An acidic protein surface is a difficult thing to bind. Its carboxylates are well solvated, and a binder that covers them has to replace the water it displaces with suitable partners. The site considered here, on an AsnC family transcriptional regulator from Halobacteria, mixes many aspartates and glutamates with a few hydrophobic side chains, spread over helices, loops and a strand.

Target sequence: MVEAYVMITAAAGTARTVAETISELDEVSRARIIAGEFDIIAEVEAASNQELLSVVTEDIQSIENVGHTRTCIVLE

The binder is an antibody Fv, starting from these chains: VH: QVQLVQSGAEVKKPGSSVKVSCKASGYIFRYAKTHWVRQAPGQGLEWIGYIRPHKGKIEYNQKFKDKATITADESTNTAYMELSSLRSEDTAVYYCARLRKNESYWGQGTLVTVSS VL: DIQMTQSPSTLSASVGDRVTITCSASSSVSYLHWYQQKPGKAPKLLIYTTSNLASGVPARFSGSGSGTEFTLTISSLQPDDFATYYCHQNRDGKDTFGQGTKVEVK

This is the structural model for those sequences.
């Protein structure tokens, strides 16, 4: 299993809707609105690095109003 | 509230096919995986596959790759599983399910009986 | 594909007993889940990610293990706990269930 925090930017005024949509992905255990450079932080668990990459690039990044993502893989 | 409602029981002859439906409500269907799991009488659970409608992602248990076809209709929030070339060994209760890391939701099950 | 083998297949126990069920994987998995199923009902999630209790699951249930060997423990069996238990893993997005362990009245 691979655990990651994915930081996400969202189009202005859309952070709540984007966070709710991200939360519906089965690989996402939690998505929270945050303040700072990014608008949302998502806790992601995937069975492999390949699945994690797929969730981020194919599922999260394709959600309407998602801008940039940054993935931080959990080491411990 | 999350709910998965399946189509009713089916009695089929060997060699025919059956299509089981699973209507989802209470969540955003297109982003979730809908799993299919079967349970033959007196036997354990056997995973068949899943579909995530977003980007059309589908995975199959290799055992069922030539037996089952999983599809979804986002306009009705309904997943489907079609079983082809039915044999008596395919007699089972078939469940659809949403299997999240910390919670699971299951349909009521659909009994498919294959007999002459 | 990963195969999951549970032991024992059937277990006779009395209320108050400590019950231990094991699940062996054919190759290493990082974690697994446990489900409870009663006759005529769909399975219910008990333990996720090896050791975490699902919502509403009593504290008498616990899980542990790593690699290829995992256990489900019921510290003091209650009448509601007579059921069949399944382990479940989903490495690489493909799911596997164990064959089940039936816990029945002694």
């Amino acid at each position: 299993m691979v655990e990651a925090y994915v930081m996400i930017t969202a189009a202005a005024g859309t952070a709540r809707t984007v966070a709710e949509t991200i939360s519906e992905l089965d690989e996402v255990s939690r998505a929270r609105i945050i303040a700072g450079e990014f608008d949302i932080i998502a806790e992601v668990e995937a069975a492999s690095n390949q699945e994690l990459l797929s969730v981020v690039t194919e599922d999260i990044q394709s959600i309407e109003n998602v801008g940039h993502t940054r993935t931080c893989i959990v080491l411990e | 509230q999350v709910q998965l409602v399946q189509s009713g029981a089916e009695v089929k002859k060997p060699g025919s096919s059956v299509k089981v439906s699973c209507k989802a409500s209470g969540y955003i269907f297109r982003y979730a995986k809908t799993h299919w799991v079967r349970q033959a009488p007196g036997q354990g659970l056997e995973w068949i596959g899943y579909i995530r409608p977003h980007k059309g992602k589908i995975e199959y248990n290799q055992k069922f790759k030539d037996k089952a076809t999983i599809t979804a209709d986002e306009s009705t929030n309904t997943a489907y599983m079609e079983l082809s070339s039915l044999r008596s060994e395919d007699t089972a209760v078939y469940y659809c399910a949403r299997l999240r890391k910390n919670e699971s939701y299951w349909g009521q099950g659909t009994l498919v009986t294959v007999s002459s | 594909d990963i195969q999951m083998t549970q032991s024992p297949s059937t277990l006779s126990a009395s209320v108050g007993d400590r019950v231990t069920i094991t699940c062996s994987a054919s190759s290493s998995v990082s974690y697994l889940h446990w489900y409870q199923q009663k006759p005529g009902k769909a399975p219910k999630l008990l333990i996720y990610t090896t050791s975490n209790l699902a919502s509403g699951v009593p504290a008498r249930f616990s899980g542990s293990g790593s690699g290829t060997e995992f256990t489900l423990t019921i510290s003091s069996l209650q009448p509601d706990d007579f059921a069949t238990y399944y382990c479940h893993q989903n490495r690489d997005g493909k799911d596997t269930f164990g064959q089940g362990t039936k816990v029945e009245v002694k």

All structures and binding outcomes below come from a structure prediction model, and none has been measured in an assay. Numbering is sequential along each chain. Binder residues are labelled heavy or light, and residues with no chain label belong to the target.

In the starting model, heavy Lys33, Arg52, Arg98, Arg100 and Lys101 form salt bridges with the target's carboxylates. Heavy Tyr31 lies against Thr21, Glu24, Leu25 and Ile63, while light Tyr31 rests on Met1. Each mutant is made from the best design so far, the baseline, and compared with it.

## Mutant 1: heavy Y31N and K101R

Heavy Y31N with heavy K101R ranks worse. In the baseline, heavy Tyr31 in CDR-H1 covers a largely nonpolar patch, and heavy Lys101 in CDR-H3 pairs with Glu45. The mutant cannot be placed reliably on the target. Asparagine may be too small and polar for the patch, but the pair does not separate the effects.

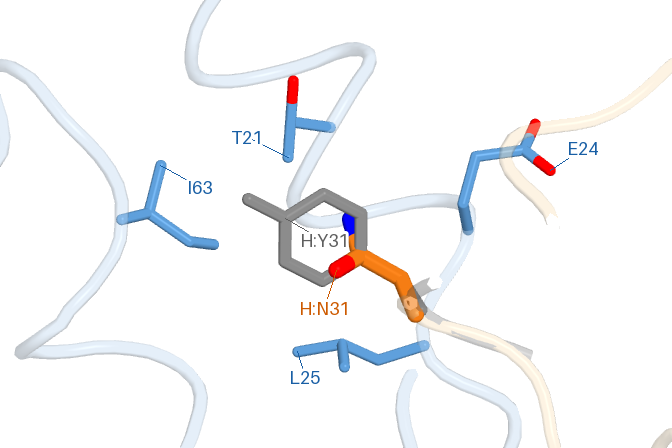
Heavy Y31N, laid onto the earlier pose near Thr21, Glu24, Leu25 and Ile63, with the old side chain gray, the new one orange and target residues blue. Only one of the repeated predictions is pictured each time, with dashes for its possible hydrogen bonds; a bond that most other predictions lack is treated as absent in the text.

## Mutant 2: heavy Y31H and K33Y

Predicted affinity is lower with heavy Y31H and K33Y, and the binding mode is uncertain. Histidine keeps a ring at heavy 31 but is more polar. Tyrosine at heavy 33 removes the charge that paired with Glu27 and Glu51. Either could be costly.

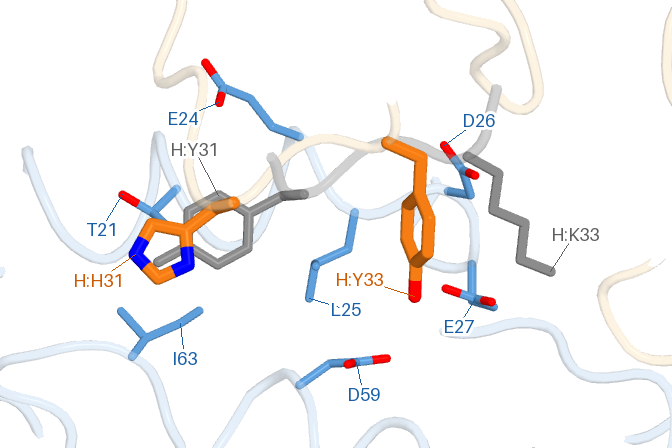
Heavy Y31H and K33Y with Thr21, Leu25, Asp26, Glu27 and Ile63.

## Mutant 3: heavy K33R and H54I

Combining heavy K33R and H54I also ranks worse, with no dependable pose. Arginine preserves the charge at heavy 33, whereas isoleucine cannot reproduce the hydrogen bond from heavy His54, in CDR-H2, to Ser62. That makes the isoleucine the likelier cause, on chemical grounds alone.

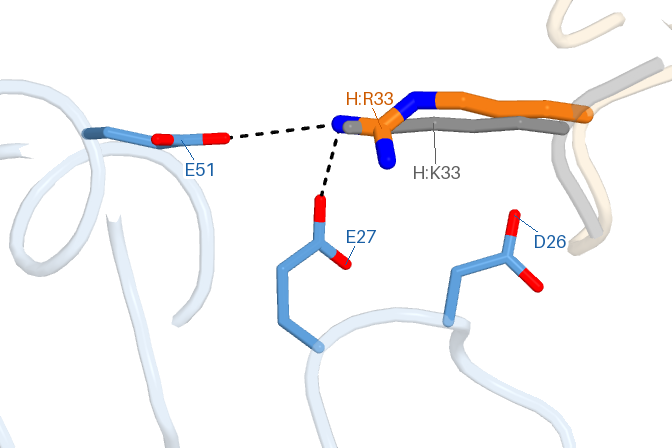
Heavy K33R beside Asp26, Glu27 and Glu51.

## Mutant 4: heavy R98M and light G93Y

Heavy R98M with light G93Y leaves the ranking about the same. Methionine gives up the salt bridges of heavy Arg98 to Glu24 and Asp26, while light Tyr93 in CDR-L3 reaches Ser54 with a hydrogen bond. Heavy Arg100 picks up Glu24, and heavy Lys33 loses Asp26 and Glu27. Gains and losses may cancel, and the starting design remains the baseline.

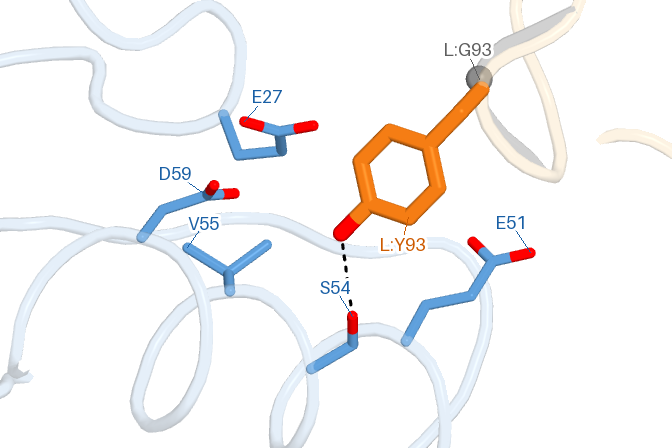
Light G93Y near Glu51, Ser54 and Val55, with the old binder laid onto the new pose.

## Mutant 5: heavy K33R and K55R

The mutant carrying heavy K33R and K55R ranks better and becomes the baseline. Heavy Arg33 keeps the salt bridge to Glu27 and lies against Asp26. Heavy Lys55 only grazed the target, but arginine there donates a hydrogen bond to the backbone of Glu58. With charge unchanged, the gain plausibly reflects the reach and multiple donors of guanidinium, at either position or both.

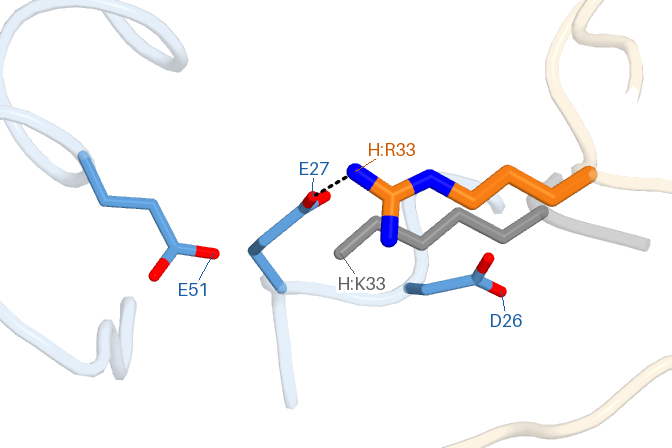
Heavy K33R with Asp26, Glu27 and Glu51.

## Mutant 6: heavy K101R

Heavy K101R alone leaves predicted affinity essentially unchanged and is not kept. Both side chains form a salt bridge with Glu45, so either cation seems to serve. This also points to the asparagine as the likelier problem in mutant 1.

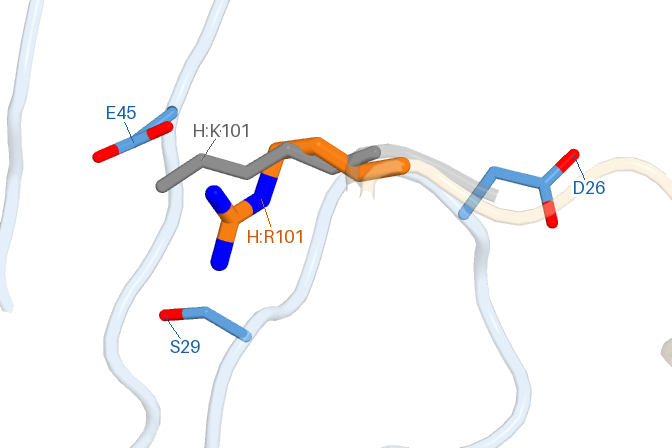
Heavy K101R near Asp26, Ser29 and Glu45.

## Mutant 7: heavy H54L and R100K

With heavy H54L and R100K, the design ranks worse and its placement is doubtful. Heavy Arg100 had bonded to the backbone of Ser23 and Leu25 while pairing with Asp26, a network that lysine's single amino group would struggle to span. Leucine also removes the hydrogen bond to Ser62, so the cause is unresolved.

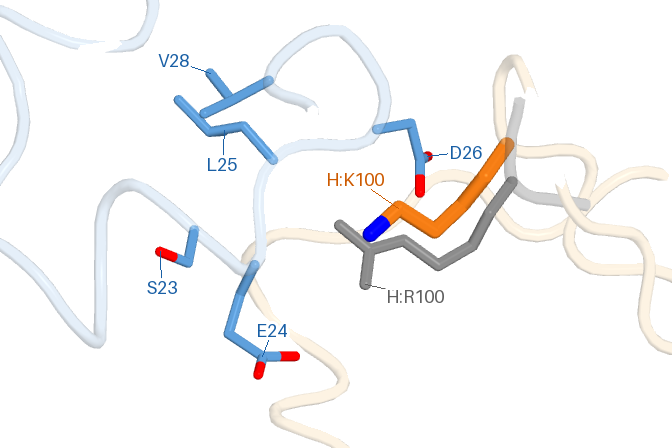
Heavy R100K beside Ser23, Leu25 and Asp26.

## Mutant 8: light D92K

Light D92K lowers predicted affinity. Light Asp92 in CDR-L3 sits close to Glu51, so reversing its charge might be expected to relieve repulsion. Yet the model finds no convincing complex, and the contacts do not explain why.

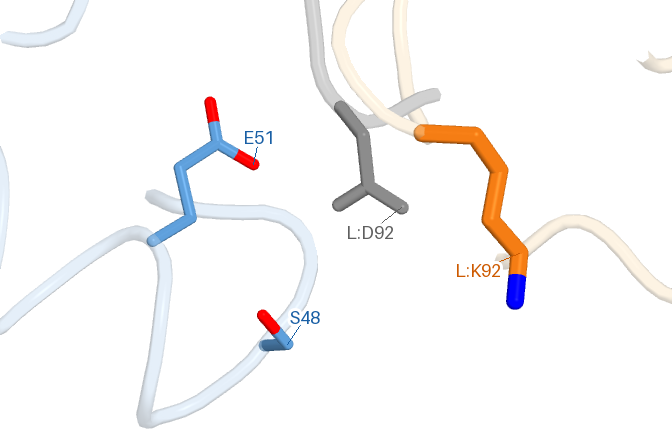
Light D92K, laid onto the earlier pose near Ser48 and Glu51.

## Mutant 9: heavy Y27N and light Y31V

Heavy Y27N together with light Y31V ranks worse, leaving the pose unsettled. Light Tyr31 in CDR-L1 offered Met1 a broad ring that valine cannot match. Heavy Tyr27 only brushed Glu24, although it may help shape CDR-H1. Either lost ring could matter.

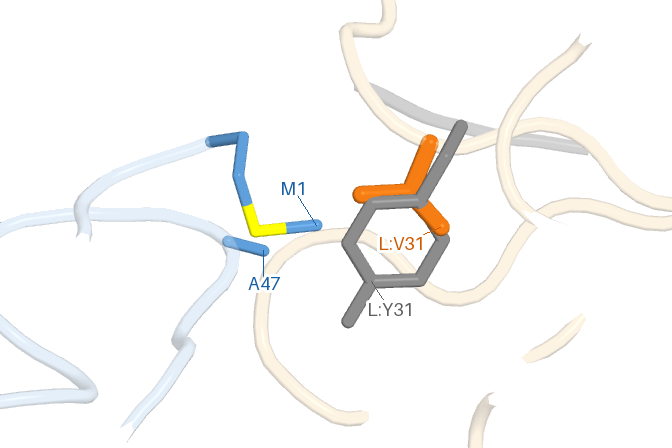
Light Y31V with Met1 and Ala47.

## Mutant 10: heavy Y31E

Predicted affinity is far lower for heavy Y31E. In this baseline heavy Tyr31 rests on Thr21 and Ile63, and the mutant has no trustworthy pose. A carboxylate would probably be poorly solvated against that patch and repelled by the acids around it.

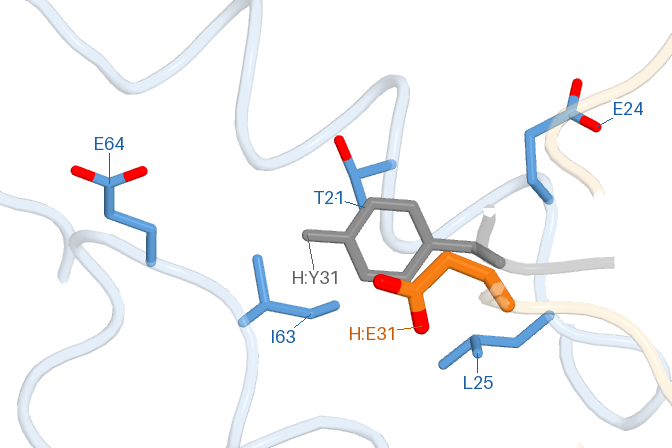
Heavy Y31E among Thr21, Glu24, Leu25, Ile63 and Glu64.

## Mutant 11: heavy Y31L and K57S

Heavy Y31L with heavy K57S ranks far better, and both enter the baseline. Leucine exchanges the tyrosine's contacts with Thr21 and Ile63 for contact with Leu25. Around it, heavy Ile28 meets Thr21, heavy Arg33 gains a salt bridge to Asp26, and heavy His54 moves its hydrogen bond from Ser62 to Asp59.

A compact hydrophobe may let the loops settle more closely. Heavy 57 has no lasting target contact before or after, but an indirect contribution from the serine cannot be excluded.

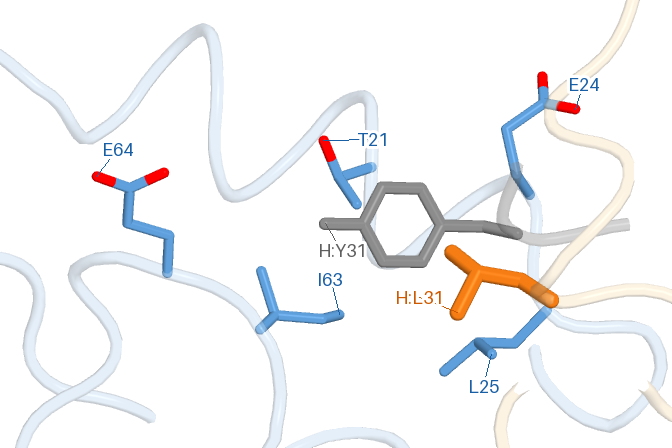
Heavy Y31L with Thr21, Glu24, Leu25 and Ile63.

## Mutant 12: heavy L31D

Heavy L31D ranks far worse and yields no reliable complex. Aspartate resembles leucine in outline but presents a charge to Leu25. As with glutamate, the likely lesson is that this patch disfavors an acid.

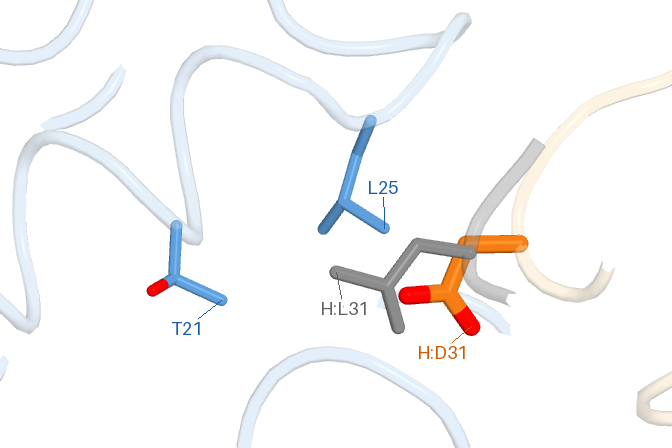
Heavy L31D beside Thr21 and Leu25.

## Mutant 13: heavy L31P

For heavy L31P, predicted affinity is again far lower. Proline still touches Leu25 and adds Thr21 and Glu24, but heavy Ile28 loses both Thr21 and its backbone hydrogen bond to Glu24, and heavy His54 shifts. Proline's constrained backbone may distort CDR-H1. Touching more residues need not mean a better fit.

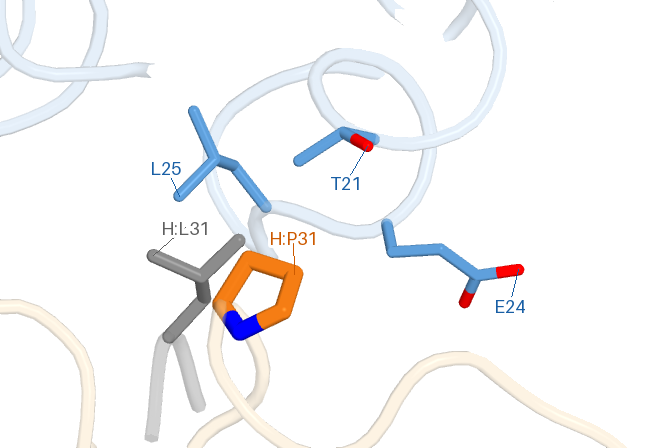
Heavy L31P with Thr21, Glu24 and Leu25.

## Mutant 14: heavy A32P and R55W

The pair heavy A32P and R55W ranks far worse. Heavy Arg55 formed salt bridges with Glu51 and Asp59 in this baseline. Tryptophan instead lies on Leu25 and Asp59 and hydrogen bonds to Ser62 and the Glu58 backbone. Heavy His54 loses its bond to Asp59, and heavy Arg100 its salt bridge to Asp26. Lost charge pairing could explain the drop, as could strain from the proline, which scarcely meets the target.

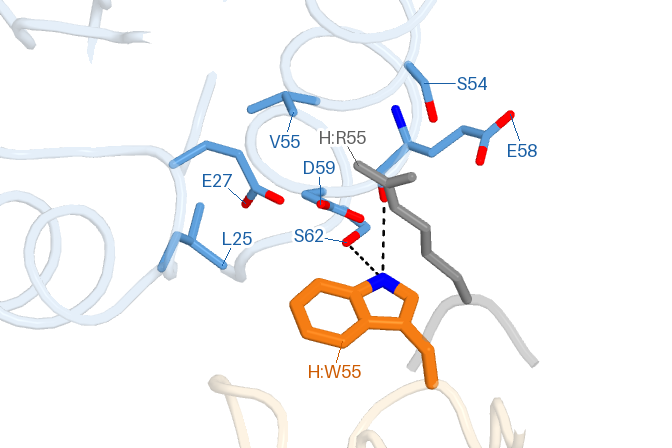
Heavy R55W near Leu25, Glu58, Asp59 and Ser62.

## Mutant 15: heavy I28H

Heavy I28H raises predicted affinity and joins the baseline. Histidine keeps isoleucine's packing on Thr21 and Glu24 and the backbone hydrogen bond to Glu24, then adds a side-chain bond to that glutamate. A polar ring seems well suited to this border between nonpolar and acidic surface.

Heavy Leu31 now reaches Ile63, and heavy Arg30 and His54 bond to the backbone of Ser62 and Glu58, respectively. The gain comes even though heavy Arg98 loses its salt bridges.

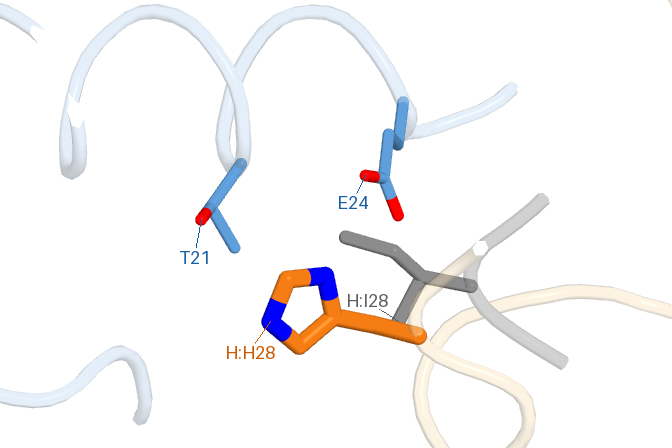
Heavy I28H beside Thr21 and Glu24.

## Mutant 16: heavy L31Y and K101R

Heavy L31Y with heavy K101R ranks far worse, and the model cannot settle on a pose. The baseline has heavy Leu31 against Leu25 and Ile63, and heavy Lys101 paired with Glu45. Since heavy K101R was neutral earlier, the bulkier tyrosine is the likelier cause, which supports a role for leucine in mutant 11.

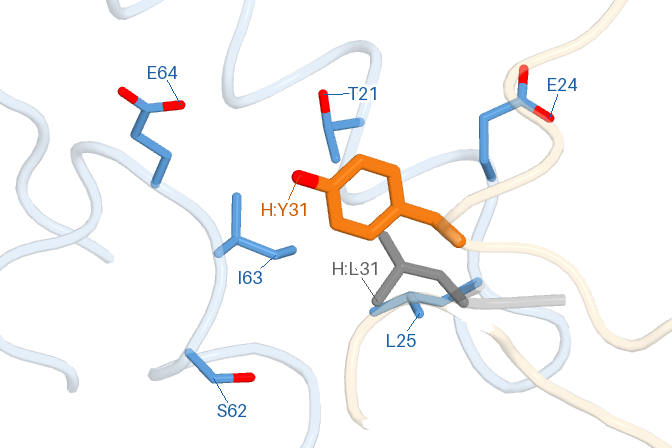
Heavy L31Y near Thr21, Glu24, Leu25 and Ile63.

## Mutant 17: heavy R30K and L31I

Predicted affinity falls sharply with heavy R30K and L31I. Lysine does not keep the arginine's bond to the Ser62 backbone. Isoleucine retains Leu25 but trades Ile63 for Thr21, and heavy Arg100 loses its salt bridge to Asp26. Both substitutions look conservative, yet lysine's shorter reach or isoleucine's branching near the backbone may spoil the fit.

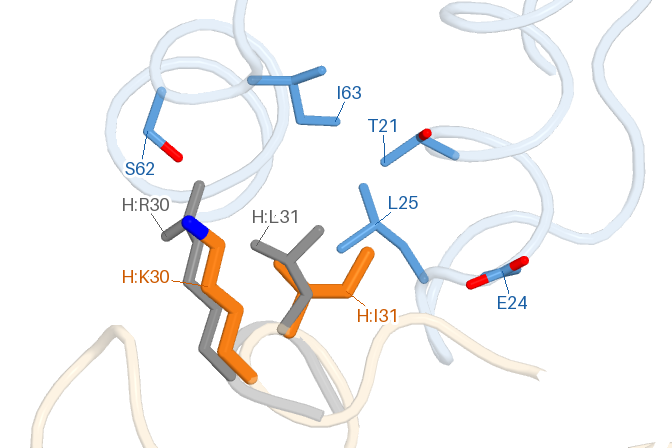
Heavy L31I and R30K with Thr21, Leu25, Ser62 and Ile63.

## What this target wants

The best design is mutant 15, which carries heavy I28H, Y31L, K33R, K55R and K57S. It ranks far better than the start, and its interface is predicted with confidence.

Final sequences: VH: QVQLVQSGAEVKKPGSSVKVSCKASGYHFRLARTHWVRQAPGQGLEWIGYIRPHRGSIEYNQKFKDKATITADESTNTAYMELSSLRSEDTAVYYCARLRKNESYWGQGTLVTVSS VL: DIQMTQSPSTLSASVGDRVTITCSASSSVSYLHWYQQKPGKAPKLLIYTTSNLASGVPARFSGSGSGTEFTLTISSLQPDDFATYYCHQNRDGKDTFGQGTKVEVK

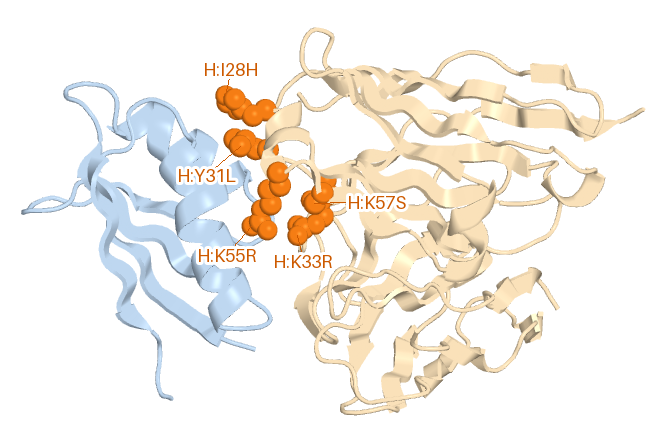
The whole final complex, with the target pale blue, the binder pale orange and side chains that differ from the start as orange spheres.

The predictions favor a small hydrophobic contact surrounded by cations and hydrogen bond donors. Heavy 31 does best as leucine, against Leu25 and Ile63. Heavy 28 favors histidine over isoleucine, packing on Thr21 while bonding to Glu24.

The acids are met by heavy Arg33 at Asp26 and Glu27, heavy Arg52 at Glu27 and Asp59, heavy Arg55 at Asp59, and heavy Arg100 at Asp26. Heavy Arg30, Arg98 and Arg100 also bond to the target's backbone. Heavy 101 accepts lysine or arginine opposite Glu45. Heavy His54 supplies hydrogen bonds to Asp59 and the Glu58 backbone, and light Tyr31 covers Met1 and bonds to Glu45. Many of these preferences rest on paired substitutions or on modelled contacts alone.

The clearest things to avoid are acids and proline at heavy 31. More tentatively, the predictions disfavor aliphatic residues at heavy 54, lysine at heavy 30 or 100, and loss of the cation at heavy 33 or 55. Positive charge does not help everywhere, as light D92K shows: the favored cations are those placed to reach a carboxylate or backbone carbonyl.